The target was dihydrofolate reductase from Bacillaceae, an enzyme of folate metabolism. The site combined a hydrophobic patch on a short helix with neighboring strands and loops rich in arginine and other polar residues.

Target sequence: MLSILVTHDKHRVIGSNNQLPWHLPEGLHFLNKVTTKKTIIMGRKTFEAYGKPLPNRKTIVLTRDRNYRPYGVEVVRNFNLLKLCKDQPGEYFVIGGEELFRQALSIVDKLYVIYIDKSFDGDAYFPELPADEWELLSEKQGIKDEKNPYDYYFKTYIRRK

Starting minibinder, 63 residues: NNPQSPFRPFTPEEDLPDYLEYLGVLIRQYIAAGGGEEAETLARFITANIKMIKEAIRKIKAQ

Co-folded model of the target and the binder:
Amino acid sequence: MLSILVTHDKHRVIGSNNQLPWHLPEGLHFLNKVTTKKTIIMGRKTFEAYGKPLPNRKTIVLTRDRNYRPYGVEVVRNFNLLKLCKDQPGEYFVIGGEELFRQALSIVDKLYVIYIDKSFDGDAYFPELPADEWELLSEKQGIKDEKNPYDYYFKTYIRRK
Amino acid sequence: NNPQSPFRPFTPEEDLPDYLEYLGVLIRQYIAAGGGEEAETLARFITANIKMIKEAIRKIKAQ
Repeated sequence: MLSILVTHDKHRVIGSNNQLPWHLPEGLHFLNKVTTKKTIIMGRKTFEAYGKPLPNRKTIVLTRDRNYRPYGVEVVRNFNLLKLCKDQPGEYFVIGGEELFRQALSIVDKLYVIYIDKSFDGDAYFPELPADEWELLSEKQGIKDEKNPYDYYFKTYIRRK
Repeated sequence: NNPQSPFRPFTPEEDLPDYLEYLGVLIRQYIAAGGGEEAETLARFITANIKMIKEAIRKIKAQ
């Protein structure tokens, strides 16, 4: 099963200058919890923003660059190879960036969205969800505090039929 | 389509080499895993990859 995990704001901003425009530790905690001992898939720019592979999971980086061989990751050069994850047992997570989300949205079965109810300036976006294709399965409000100073929600969507 | 992009439609003549290269990667990982759950997962990916190689050859032959 292929899934997306994304944090985006009120206007679907996901980044600005290859960085997150917010600081939301509970968002990273959720990502770590959901994806531990599984496989995460990301573009090169997203991986470089993390700087190193997250522990206790398989990391796949999608890039055409034959010379890109960072330690501790698997490099895949063609997105059509990653579509094979769709028909496999277990759960495989696309975690960004913008182009990978846009390409993956048409084929994934499930969305994990951390929605921040605030507007940030950004230059990268998550695509608009076709309302006739996606059903909201669950929604839970996150705890707002000094470390997580926003109104934010954990939303799970499944592809309709 | 941009040939430098990892995002393009399935094109049998262009994708077949990528599938063959990745099959080599999966086989090396399968051997290194030495059995168990990891090896079973890799075997399923190997099977799926081989299916796509066969499909690419079939489409090339149909042209």

The binder initially laid its N-terminal loop against target Leu62 and Arg64, its first helix along Arg77, Asn78 and Leu81, and its second helix near Leu84 and Tyr92. All structures and binding outcomes were computed, and none was measured. Each design changed the best binder so far, called the baseline, and was compared with it.

Arg8Ile/Ala48Leu was predicted to be severely damaging. Binder Arg8, in the loop, had sat near the like-charged target Arg64, while Ala48, in the second helix, had grazed target Leu84 and Gln88. The variant had no reliable pose, and the loss could not be assigned to either change.

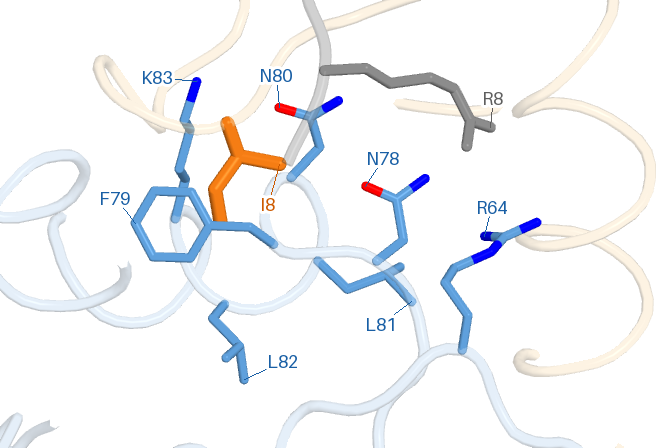
Arg8Ile laid onto the baseline pose near target Arg64 and Asn78, with the old side chain gray, the new one orange and target residues blue. Only one of the repeated predictions is pictured each time, with dashes for its possible hydrogen bonds; the description keeps to bonds found in a majority of the models.

Pro9Ile/Arg44Leu was also strongly disfavored by the calculation. Binder Pro9 had brushed target Asn80, and binder Arg44 had rested on Pro89. No convincing pose emerged. Losing either the proline's restraint on the loop or the second helix's charged arginine may have mattered.

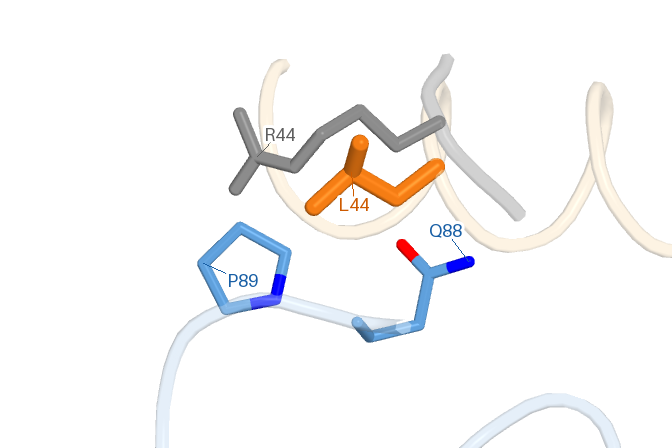
Arg44Leu laid onto the baseline pose beside target Gln88 and Pro89.

Pro6Arg/Asp15Glu was predicted to be advantageous and became the baseline. The pose shifted: binder position 6 left target Leu62, Arg64 and Phe79 for the vicinity of Arg102, and Glu15, in the first helix, kept a hydrogen bond to target Asn80 but not Asn78. Binder Phe7 lost hydrophobic packing, while Phe10 settled on target Arg64 and Asn78 and Gln4 formed a backbone hydrogen bond with Arg102. Neither change could be credited alone.

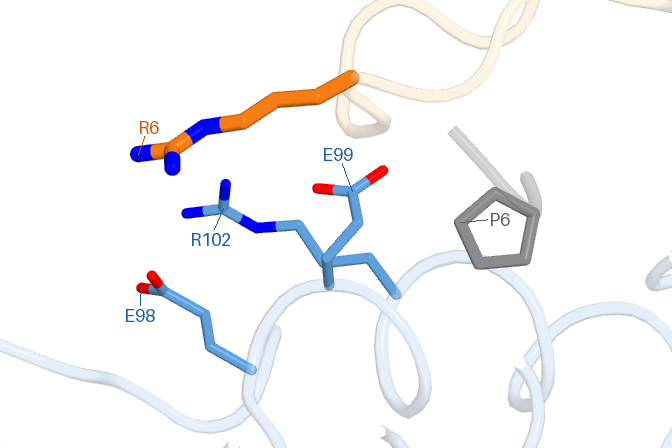
Pro6Arg near target Glu99 and Arg102, with the old binder laid onto the new pose.

With Phe45Met, the modelled interaction got stronger, and the change was kept. This second-helix position still packed against target Cys85, Gln88 and Tyr92, though no longer Leu84, and binder Tyr19 gained a hydrogen bond to target Asn80. Flexible methionine may have fitted this surface more easily than a rigid ring.

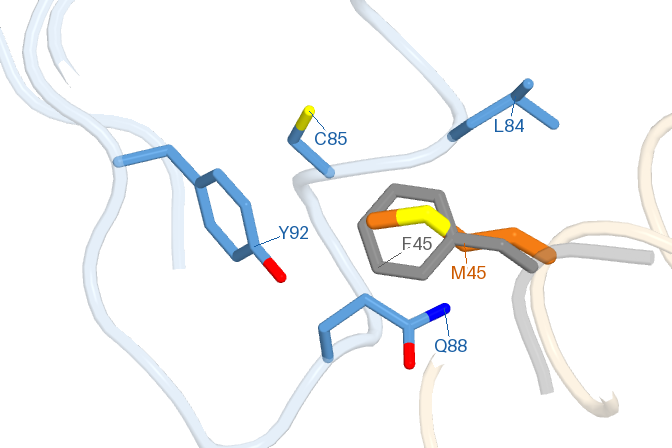
Phe45Met among target Leu84, Cys85, Gln88 and Tyr92.

Phe10Met/Tyr19Asp was far less likely to bind, by the model, and gave no dependable pose. Binder Phe10 had covered target Arg64 and Asn78, while Tyr19, in the first helix, had packed on Asn78, Asn80 and Leu81. Replacing that ring with a short, charged group beside a leucine was a plausible but unisolated cause.

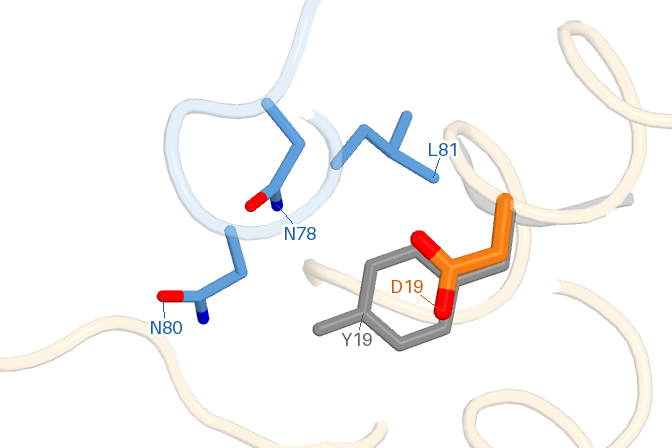
Tyr19Asp laid onto the baseline pose near target Asn78, Asn80 and Leu81.

Phe10Thr/Asp18Tyr was predicted to weaken binding sharply, again leaving the pose uncertain. Besides removing the loop's Phe10 ring, it replaced a first-helix aspartate that had formed a salt bridge with target Arg66 and a hydrogen bond with Asn78. A bulky, neutral tyrosine could not supply that charge pairing.

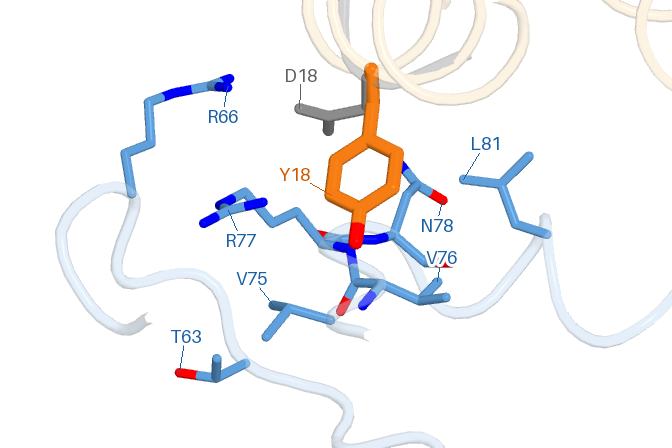
Asp18Tyr laid onto the baseline pose near target Arg66, Arg77 and Asn78.

Arg6Glu was predicted to be tolerated, without enough benefit to be kept. Binder Arg6 had only skimmed target Glu99, whereas glutamate hydrogen-bonded to Thr63 and packed on Arg64. Binder Phe7 also returned to target Leu62 and Leu100. The contacts did not explain the lack of gain.

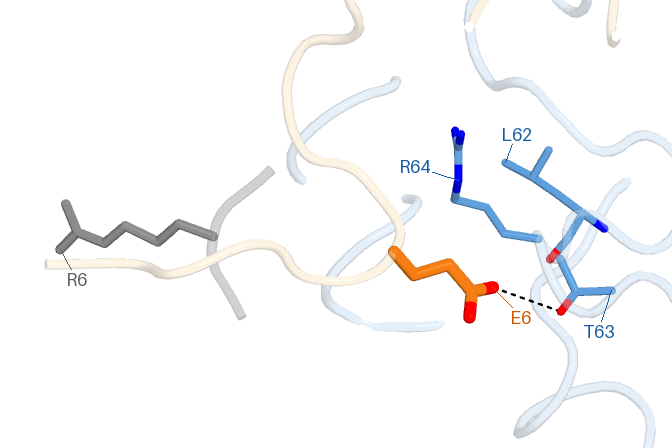
Arg6Glu near target Leu62, Thr63 and Arg64, with the old binder laid onto the new pose.

The calculation disfavored Asn49Val. The second-helix asparagine had packed on target Leu84, but valine made only glancing contact with Leu81 and Leu84. Binder Tyr22 also lost target Leu84, and Met45 lost Tyr92. Although more hydrophobic, the branched side chain apparently fitted this patch less well.

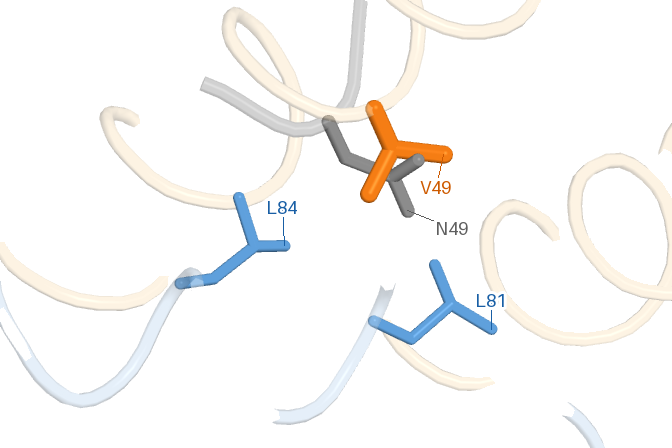
Asn49Val beside target Leu81 and Leu84.

Phe10Trp left the modelled interaction about the same and was not adopted. Tryptophan lay on target Arg64 and Asn78 just as phenylalanine had, so the larger ring appeared to add little on this polar surface.

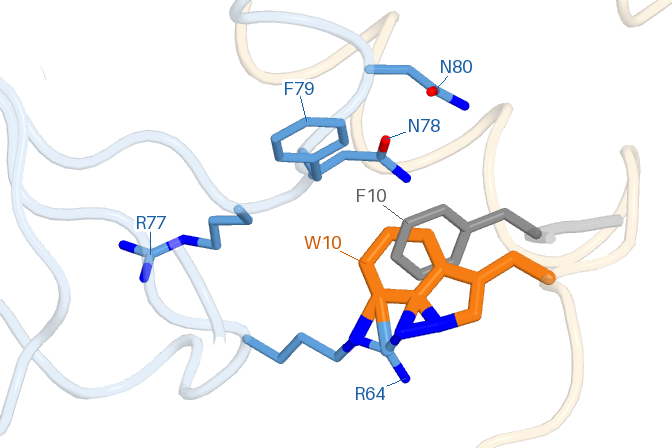
Phe10Trp against target Arg64 and Asn78.

Ser5Lys/Ala48Met was neutral in the calculation and was set aside. Binder position 5 had no persistent target contact in either form. Met48 packed on target Leu84, which alanine had only grazed, and binder Gln29 gained a hydrogen bond to Lys58, but binder Arg44 left target Pro89. Position 48 could evidently hold a longer side chain.

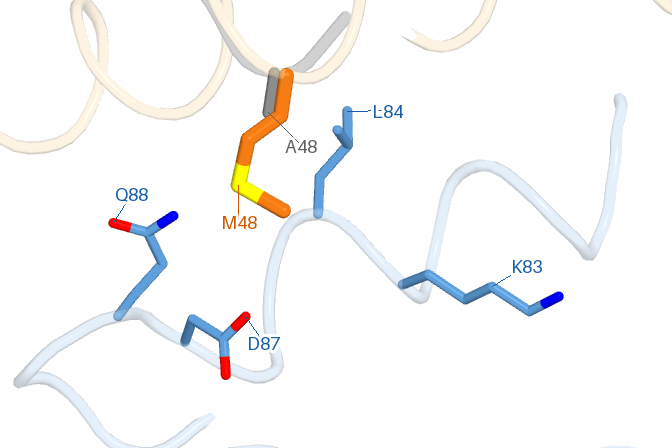
Ala48Met near target Lys83, Leu84 and Gln88.

Phe10Thr alone was predicted to strengthen binding and was carried forward. The small polar residue only brushed target Arg64, Asn78 and Asn80, while binder Met45 gained packing on Leu84 and binder Arg44 lost Pro89. These contacts did not readily explain the gain. The ring was dispensable, however, which pointed to Asp18Tyr, and less directly Tyr19Asp, as the harmful changes in the earlier pairs.

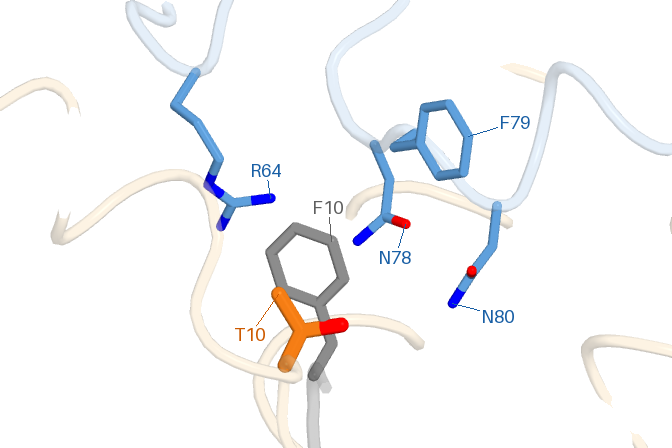
Phe10Thr near target Arg64, Asn78 and Asn80.

Phe7Leu was predicted to be tolerated, and the baseline stayed as it was. The loop phenylalanine had packed on target Glu99, Arg102 and Gln103, whereas leucine scarcely reached Glu99. That packing on polar side chains seemed to contribute little.

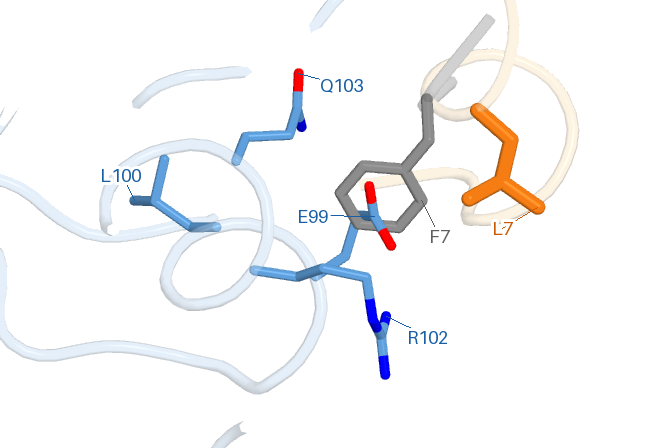
Phe7Leu near target Glu99, Arg102 and Gln103.

Tyr22Ile made the modelled interaction much weaker. The first-helix tyrosine had hydrogen-bonded to target Glu74 and packed across Val76, Leu81 and Leu84; isoleucine retained only Val76 and Leu81. Binder Tyr19 also left target Leu81, and a new salt bridge from binder Arg28 to Glu74 did not compensate. The ring's reach and its hydroxyl may both have mattered.

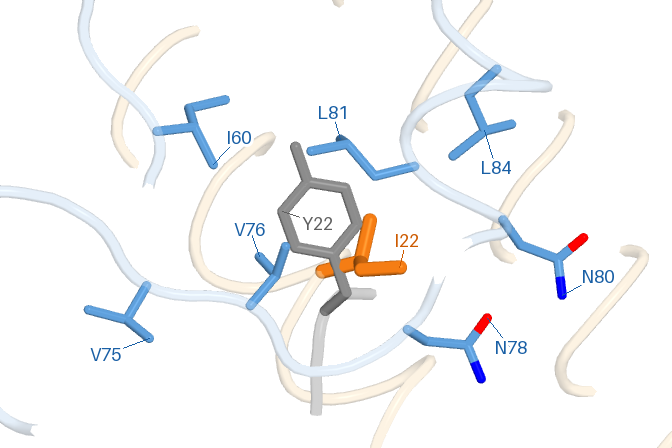
Tyr22Ile near target Val76, Leu81 and Leu84.

Asp18Ser was predicted to be highly damaging. The aspartate's salt bridges to target Arg64 and Arg66 and its hydrogen bond to Asn78 disappeared, leaving serine resting on Arg77. Binder Glu21 also lost its salt bridge to target Arg66. Since both small and large neutral replacements fared poorly, the negative charge was probably important.

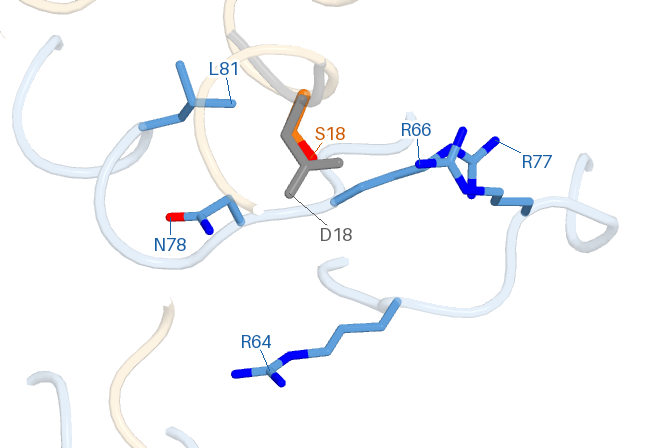
Asp18Ser among target Arg64, Arg66, Arg77 and Asn78.

Arg6Glu/Glu15Asp was favored by the calculation and became the baseline. Binder Glu6 exchanged the arginine's faint contacts with target Glu99 and Gln103 for hydrogen bonds to Thr63 and Arg64, and the restored Asp15 bonded to both Asn78 and Asn80. Binder Ser5 hydrogen-bonded to target Glu99, and Phe7 regained Leu62 and Leu100, although the first helix lost packing on Arg77. Because Arg6Glu had been neutral earlier, the benefit may have depended on Asp15 or the newly acquired Thr10.

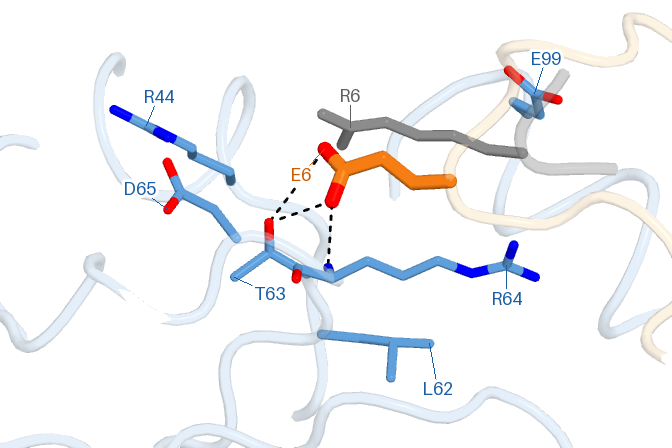
Arg6Glu beside target Thr63, Arg64 and Asp65.

Phe7His made little predicted difference and was not retained. Histidine packed on target Gln103 instead of Leu62, Glu99 and Leu100, and binder Glu6 lost its contacts with target Thr63. The neutral result suggested that this loop had more than one acceptable arrangement.

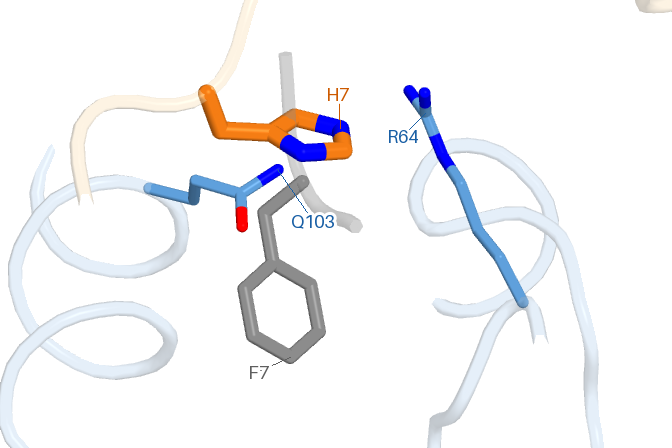
Phe7His near target Arg64 and Gln103, with the old binder laid onto the new pose.

Tyr22Leu was less likely to bind, by the model. Leucine kept target Leu81 but lost the tyrosine's contacts with Glu74, Val76 and Leu84, and binder Gln29 also lost its hydrogen bond to Glu74. As with isoleucine, hydrophobicity alone appeared insufficient.

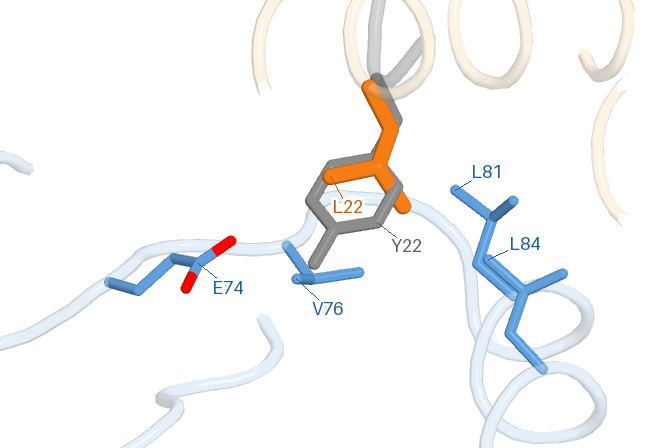
Tyr22Leu near target Glu74, Val76, Leu81 and Leu84.

The best design overall carried Pro6Glu/Phe10Thr/Phe45Met, with position 15 back at aspartate. It was far more likely to bind than the starting design, by the model, and its interface was predicted with confidence.

Final sequence: NNPQSEFRPTTPEEDLPDYLEYLGVLIRQYIAAGGGEEAETLARMITANIKMIKEAIRKIKAQ

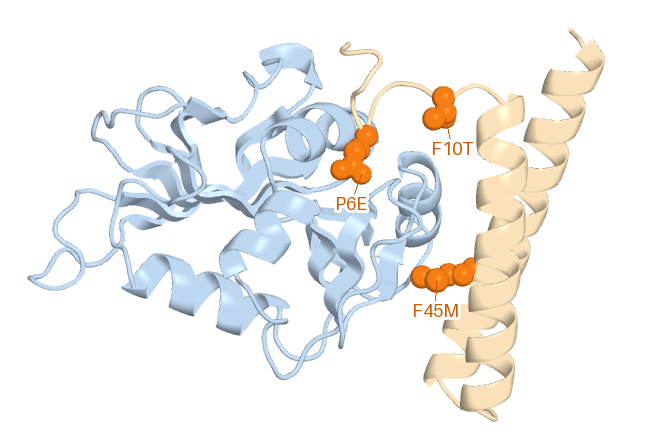
The final complex, with the target pale blue, the binder pale orange and side chains that differ from the start as orange spheres.

The predictions favored a binder whose first helix matched both the charged and hydrophobic parts of the site. Binder Asp18 supplied a negative charge for target Arg66 and a hydrogen bond to Asn78, supported by Glu21 and Asp15. Binder Tyr22 spanned target Val76, Leu81 and Leu84 while hydrogen-bonding to Glu74. Binder Tyr19 similarly joined packing on target Leu81 to a hydrogen bond with Asn80, although it was never changed alone.

On the binder's second helix, the calculation preferred methionine to phenylalanine at position 45, against target Gln88 and Tyr92, and asparagine to valine at 49, against Leu84. In the loop, it favored threonine at 10, which finally hydrogen-bonded to target Asn80, and glutamate at 6 when accompanied by Asp15; position 7 was permissive. The clearest things to avoid, by the model, were neutral residues at binder position 18 and aliphatic replacements for Tyr22, along with the unresolved pairs Arg8Ile/Ala48Leu, Pro9Ile/Arg44Leu and Phe10Met/Tyr19Asp.